Designing a nanobody against a MerR-type protein

The target is an HTH merR-type domain-containing protein from Omnitrophica bacterium.

Target sequence: MQKGNLLTSQEIVRKFRITYQTLCHYTNIGLLNVTRKESNKRFYNERDIARRLKKIRQLREKDYSLKSILNEL

Starting nanobody, numbered sequentially along the chain: EVQLVESGGGLVQPGGSLRLSCAASGRITDDYTMGWFRQAPGQEREFVALISWFDGSTDYSDSAKGRFTISRDNAKNTVYLQMNSLKPEDTGVYFCAAANVLSMSEQYWGQGTQVTVSS

Predicted starting complex, target first:
Amino acid sequence: MQKGNLLTSQEIVRKFRITYQTLCHYTNIGLLNVTRKESNKRFYNERDIARRLKKIRQLREKDYSLKSILNEL
Amino acid sequence: EVQLVESGGGLVQPGGSLRLSCAASGRITDDYTMGWFRQAPGQEREFVALISWFDGSTDYSDSAKGRFTISRDNAKNTVYLQMNSLKPEDTGVYFCAAANVLSMSEQYWGQGTQVTVSS
Repeated sequence: MQKGNLLTSQEIVRKFRITYQTLCHYTNIGLLNVTRKESNKRFYNERDIARRLKKIRQLREKDYSLKSILNEL
Repeated sequence: EVQLVESGGGLVQPGGSLRLSCAASGRITDDYTMGWFRQAPGQEREFVALISWFDGSTDYSDSAKGRFTISRDNAKNTVYLQMNSLKPEDTGVYFCAAANVLSMSEQYWGQGTQVTVSS
């Protein structure tokens, strides 16, 4: 498997147009996974985040609660 | 919509303390996360601390851990940042922010309050 890009929280916010607060909240409740943590920085795998955010958006469009979405991931 | 008003900034010596306040207009629902970001001149705005209205959980940057405490008063729709052991590198404009976490992009910013830490 080819190594994916690791993106910082700031890079995720810019690339996927998600607020920092929402990124942190989704991470804290388990919807998103931190791949690597170094001191002040969380790193996310770009492909994993893209896949998860796409699924979260689709389910949110269907009015799924965040708890329900967690069960679907 | 949500309007945010910060207060409590000022000039303080290294090692000192400040308490920032952010009052939100209207009712903040459980779907919001509020927090503080800061910006030094010539730098990007950086995360400091967050508190979730969903479950009261908090998150801190490494630079804030152990020195800063975020809290909330639901009755007043207000978020506080207690800043202790302040250092010159904490100098900057501190912005209150609120985001609806059911939306990936809905967020609101205050105008900012200046914090200056110098001898």

Every structure and outcome here is computed, and none rests on a binding measurement.

1. The starting design is our first parent, and its T33, in CDR1, lies against target Q21. What happens with T to V at position 33?

Prediction: Computed affinity falls sharply, and the variant has no reliable pose. Valine only exchanges a hydroxyl for a methyl, so the hydroxyl may matter in this parent, though the contacts do not show why.

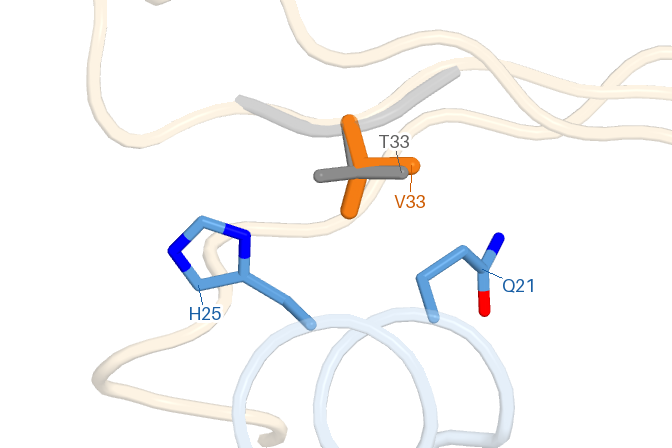
T to V at position 33, overlaid on the parent's pose, with the old side chain gray, the new one orange and target Q21 and H25 blue. These views use one predicted model apiece and draw its polar contacts as dashes; the text goes by what most predictions agree on, which may be fewer bonds.

2. Binder L50, in CDR2, packs against target Y20, Q21 and C24, while S103, in CDR3, makes a backbone hydrogen bond to target T22. What about L to S at position 50 with S to Y at position 103?

Prediction: The variant outperforms in silico and becomes the parent. S50 has no lasting contact, and Y103 only grazes target T22 and R60. Binder R45 loses its bond to target Q10, but binder T33 and A97 gain hydrogen bonds to target Q21. Perhaps the smaller serine lets that glutamine settle among polar partners, although neither edit is tested alone.

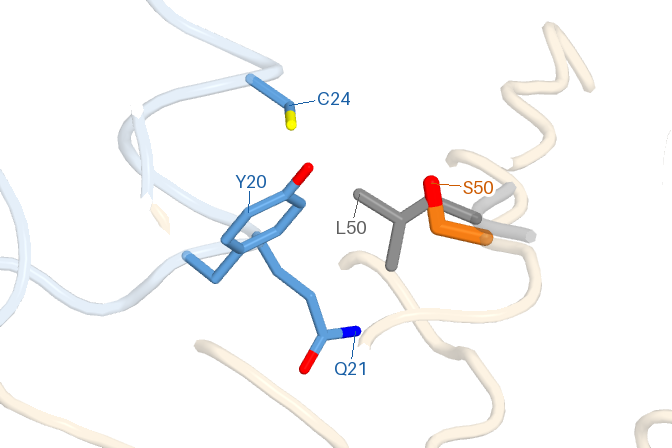
L to S at position 50, beside target Y20, Q21 and C24.

3. In CDR3, A99 touches target Q21, and S105 hydrogen-bonds to the backbone of target R17. How do A to S at position 99 and S to E at position 105 fare together?

Prediction: Modelled affinity rises, and both edits are carried forward. S99 adds a hydrogen bond to target T19, while E105 lies along target R17 and forms a salt bridge with target R57. Either the new hydroxyl or the acid between two arginines could account for the gain.

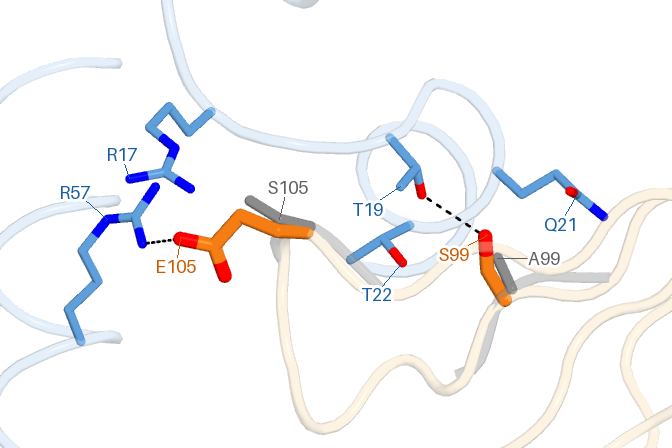
A to S at position 99 and S to E at position 105, with target R17, T19, Q21 and R57.

4. Binder M104 nestles among target I18, Y26, L53, I56 and R57, and pairs backbone to backbone with target T19. Its neighbour E105 holds the salt bridge. What follows from M to V at position 104 and E to G at position 105?

Prediction: The variant underperforms badly in silico, with no dependable pose. Valine probably cannot reach as far into the hydrophobic pocket, and glycine gives up the charge, but the two effects cannot be separated.

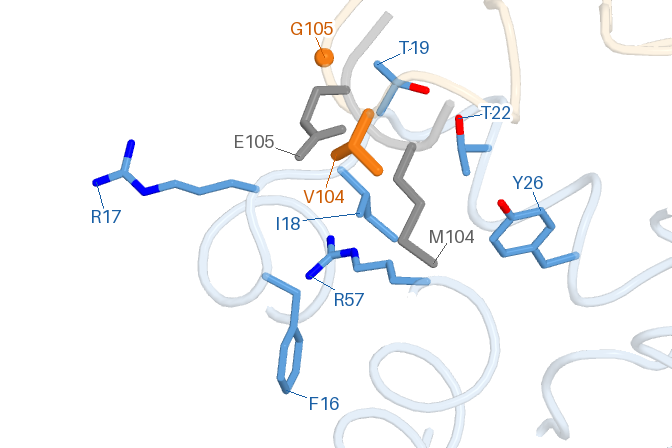
M to V at position 104 and E to G at position 105, with target R17, I18, Y26 and R57.

5. Binder S99 hydrogen-bonds to target T19 and rests against target Q21. What does S to D at position 99 do?

Prediction: Expected affinity falls steeply, and no convincing complex forms. A likely reason is that a carboxylate is costly to bury beside neutral residues that cannot balance its charge.

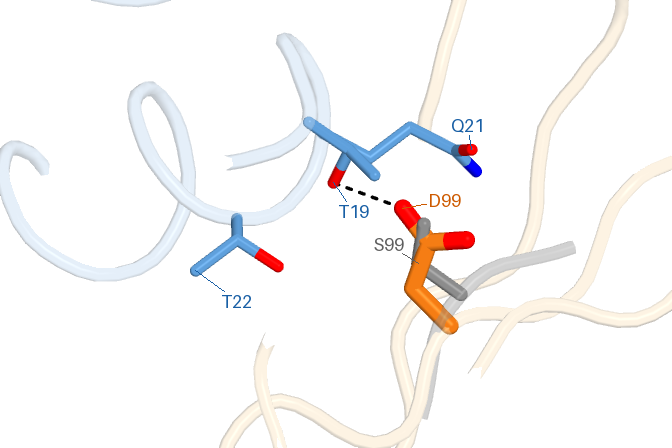
S to D at position 99, near target T19, Q21 and T22.

6. Binder L102 contacts target R60 and L66, with a backbone hydrogen bond to the arginine, whereas S50 and Y103 only brush the target. What if we combine S to T at position 50, L to V at position 102 and Y to F at position 103?

Prediction: In silico, this underperforms by a wide margin. T50 gains contacts with target Q21 and C24, but V102 loses both the backbone bond and target L66, and F103 makes no stable contact. The salt bridge to target R57 and two other hydrogen bonds also go. Shortening the leucine may unsettle CDR3, though any of the edits could contribute.

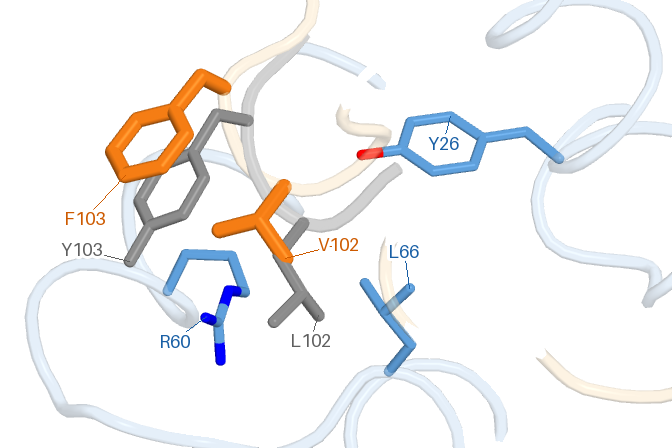
L to V at position 102 and Y to F at position 103, with target Y26, R60 and L66.

7. Binder F54, in CDR2, has no persistent contact with the target. Does F to W at position 54 change anything?

Prediction: Computed affinity rises, giving a new parent. W54 settles against target H25, I29 and L66, although binder T33 and S99 each lose a contact with target Q21. The larger indole probably reaches a mostly hydrophobic patch that the phenyl ring misses.

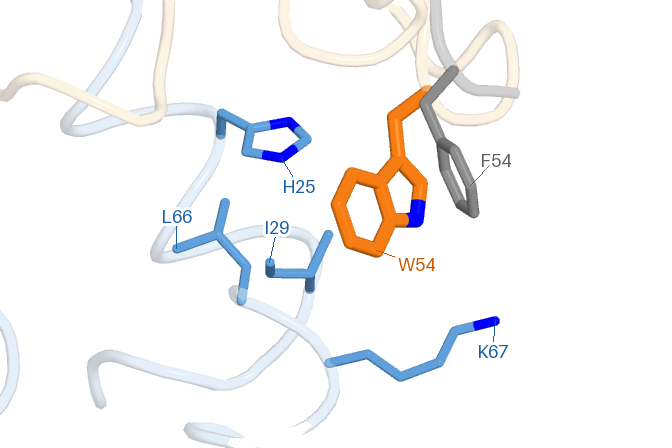
F to W at position 54, with target H25, I29, L66 and K67.

8. With binder W54 lying on target H25, I29 and L66, what would you expect from W to K at position 54?

Prediction: The variant underperforms in silico, so the parent keeps tryptophan. K54 finds no regular partner. The two contacts with target Q21 return, while binder D62 loses a hydrogen bond to target S39. Giving up the aromatic packing is the likely cost in this parent.

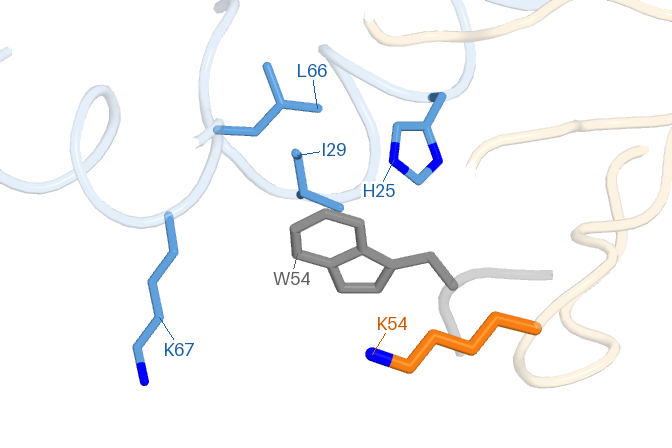
W to K at position 54, with target H25, I29, L66 and K67.

9. Binder A98 skims target Q21, and L102 leans on target R60 and L66. Where do A to L at position 98 and L to D at position 102 take us?

Prediction: There is a large fall in modelled affinity, and the binder cannot be placed with confidence. Aspartate probably suits the target leucine poorly, and added bulk at position 98 may distort the base of CDR3. Neither edit is isolated.

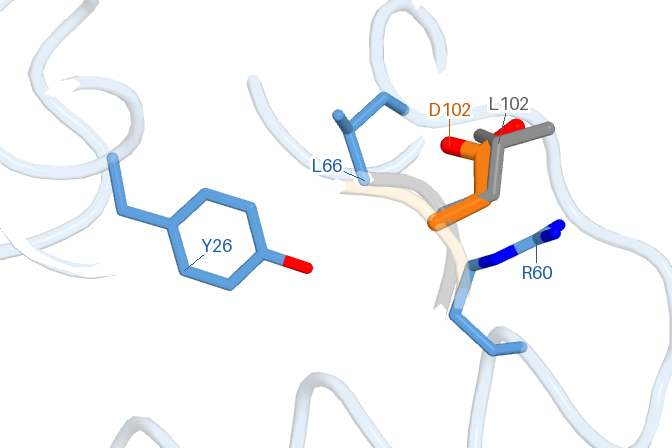
L to D at position 102, beside target Y26, R60 and L66.

10. Binder S99 still hydrogen-bonds to target T19. How does the design respond to S to Y at position 99?

Prediction: It underperforms heavily in silico and yields no trustworthy pose. The space beside target T19 and Q21 is probably too tight for an aromatic ring.

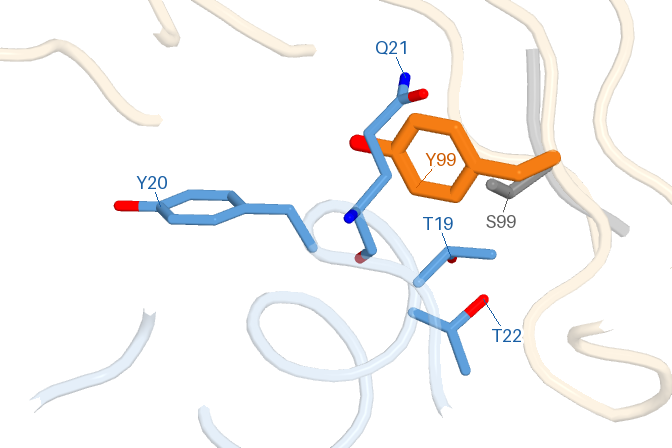
S to Y at position 99, overlaid on the parent's pose, with target T19, Y20, Q21 and T22.

11. Binder D59 touches target C24, hydrogen-bonds to target N28 and pairs with target R42. Binder S99 bonds to target T19, and Q107 contacts target T19 and Q21. What comes of D to W at position 59, S to N at position 99 and Q to H at position 107?

Prediction: Expected affinity falls far below the parent's, with no settled pose. Three polar contact points change at once, which may disrupt too many bonds, but no single edit can take the blame.

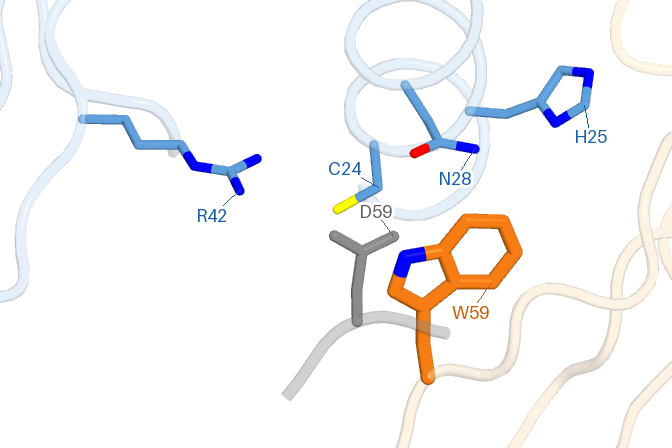
D to W at position 59, with target C24, H25, N28 and R42.

12. Binder T33 rests on target H25, while M34 grazes target Q21 and A97 bonds to that glutamine through its backbone. What about T to Y at position 33, M to N at position 34 and A to N at position 97?

Prediction: This variant greatly underperforms in silico, and its placement is uncertain. Tyrosine may crowd the interface, or the asparagines may disturb the nanobody's fold, since position 34 usually faces the core.

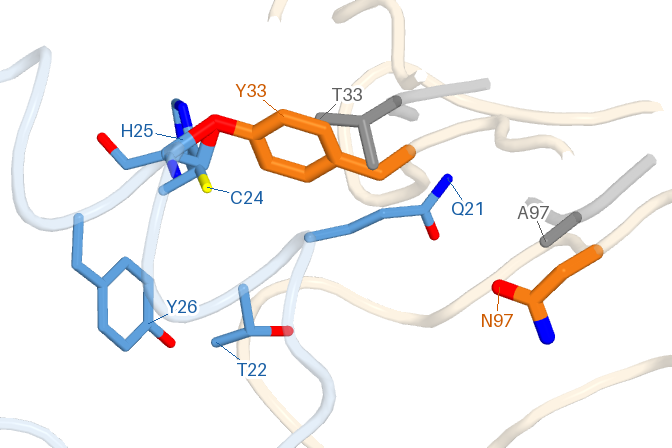
T to Y at position 33 and A to N at position 97, near target Q21, C24 and H25.

13. Binder T33 meets target H25, and M104 fills the pocket between target I18, Y26, L53, I56 and R57. What results from T to A at position 33 with M to A at position 104?

Prediction: Computed affinity falls a long way. A104 keeps the backbone bond to target T19 but, of the pocket residues, touches only I18. A33 shifts to target Q21, CDR2 gains contacts, and bonds to target S39 and N40 vanish. The emptied pocket is a plausible cause, though its share is not isolated.

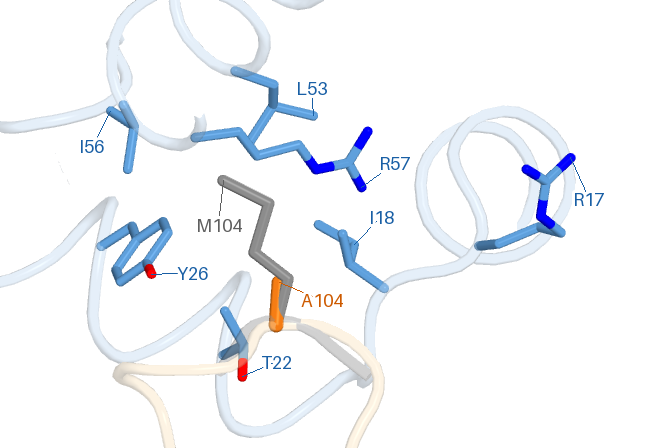
M to A at position 104, with target I18, Y26, L53, I56 and R57.

14. Binder T33 sits against target H25, W54 covers target H25, I29 and L66, and E106 hardly reaches target T19. How do T to V at position 33, W to K at position 54 and E to N at position 106 behave together?

Prediction: The combination outperforms in silico, and all three edits pass into the parent. V33 packs against target Q21 and H25 and makes a backbone hydrogen bond to the glutamine. K54 holds no contact, and N106 remains marginal. Binder D62 gains a bond to target N40, while D59 leaves target C24.

The valine and lysine edits each lowered predicted affinity alone, so context evidently matters. Removing the charge at position 106 may help, and valine now sits in a different parent, but the contacts do not explain the reversal.

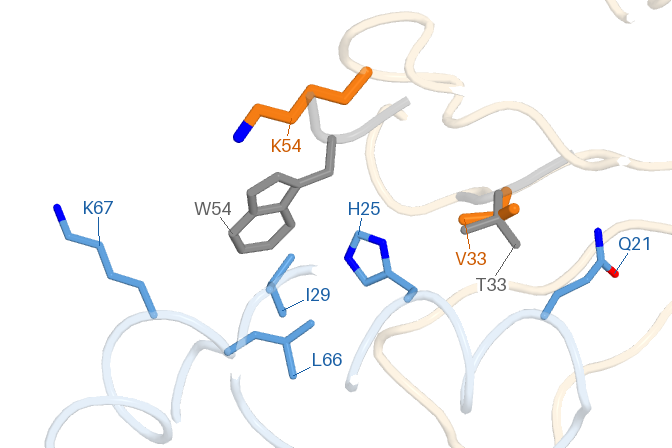
T to V at position 33 and W to K at position 54, with target Q21, H25, I29 and L66.

15. Binder G35 just brushes target Q21, as Y103 does target T22 and R60. What is the effect of G to L at position 35 with Y to T at position 103?

Prediction: Modelled affinity falls severely, and no clear pose emerges. Leucine may take up the room that glycine leaves for target Q21, although the edit at position 103 could also be responsible.

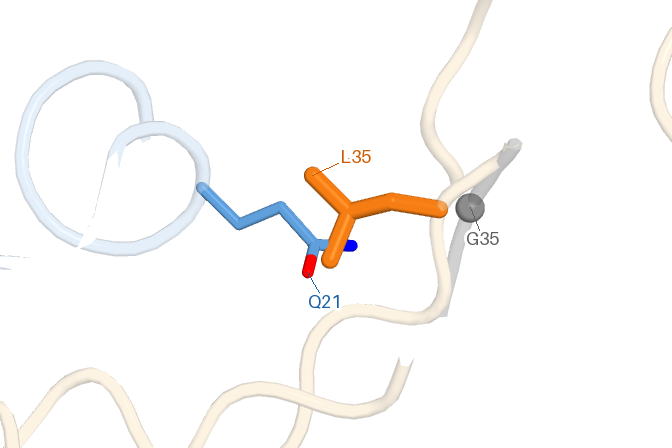
G to L at position 35, overlaid on the parent's pose, beside target Q21.

16. Binder D59 hydrogen-bonds to target N28, and S99 bonds to target T19 while touching target Q21. What do D to L at position 59 and S to N at position 99 bring?

Prediction: Expected affinity is about level, and the parent stays. L59 trades the hydrogen bond for packing on target C24. N99 bonds to both target T19 and Q21, while binder V33 and Q107 lose their bonds to that glutamine. Gains and losses seem to cancel, and a neutral amide appears tolerable at position 99 in this setting.

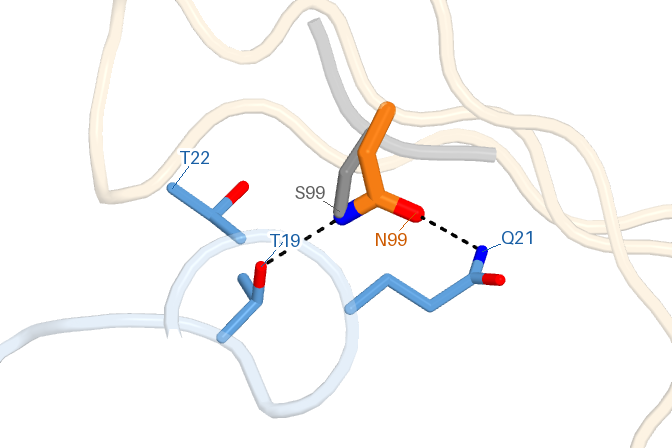
S to N at position 99, with target T19, Q21 and T22.

17. Binder L102 lies against target R60 and L66, its backbone bonded to the arginine. How does L to F at position 102 compare?

Prediction: The variant underperforms markedly in silico and is set aside. F102 keeps both contacts with target R60 but loses target L66, and binder D62 drops a bond to target N40. The site seems to need leucine's shape as well as its hydrophobicity.

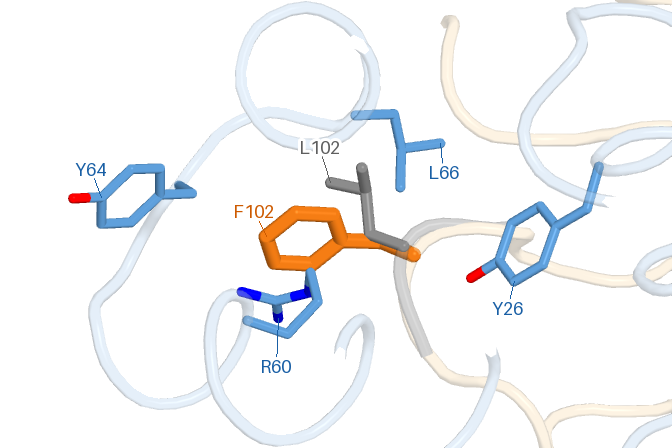
L to F at position 102, with target Y26, R60, Y64 and L66.

The best design overall is variant 14, which far outperforms the start in silico and has a confidently modelled interface. It carries V33, S50, K54, S99, Y103, E105 and N106.

Final sequence: EVQLVESGGGLVQPGGSLRLSCAASGRITDDYVMGWFRQAPGQEREFVASISWKDGSTDYSDSAKGRFTISRDNAKNTVYLQMNSLKPEDTGVYFCAASNVLYMENQYWGQGTQVTVSS

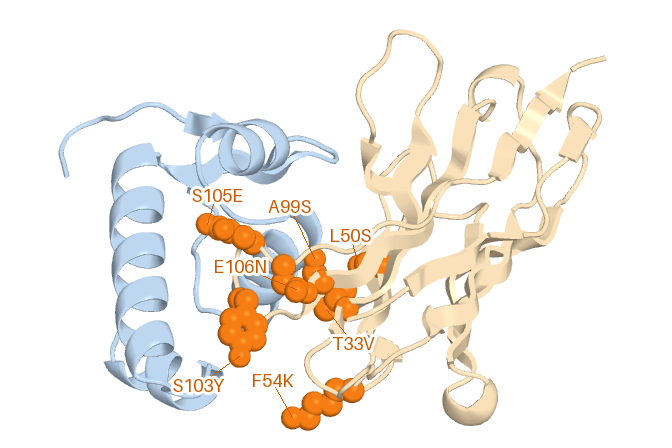
The final complex, with the target pale blue, the binder pale orange and side chains that differ from the start as orange spheres.

What, then, does this target want from a binder? The predictions favor a CDR3 with a long hydrophobic side chain, M104, in the pocket of target I18, Y26, L53, I56 and R57, and a leucine at position 102 against target R60 and L66. They also favor a small, neutral hydrogen-bonding residue at position 99 beside target T19, together with an acid at position 105 facing target R17 and R57.

Target Q21 is surrounded by binder V33, F37, S99 and Q107. Binder V101 on target T22 and H25, F47 on target Y20, E44 on target R14 and D62 on target N40 extend the interface, though these four are never edited. Positions 33 and 54 depend on context: tryptophan at 54 helps as a single edit, while V33 and K54 come out ahead only in combination with N106.

The predictions argue against an acid or an aromatic ring at position 99 and against replacing L102. Less certainly, because those edits come in groups, they also disfavor shortening M104 and adding bulk at positions 33, 35 and 98.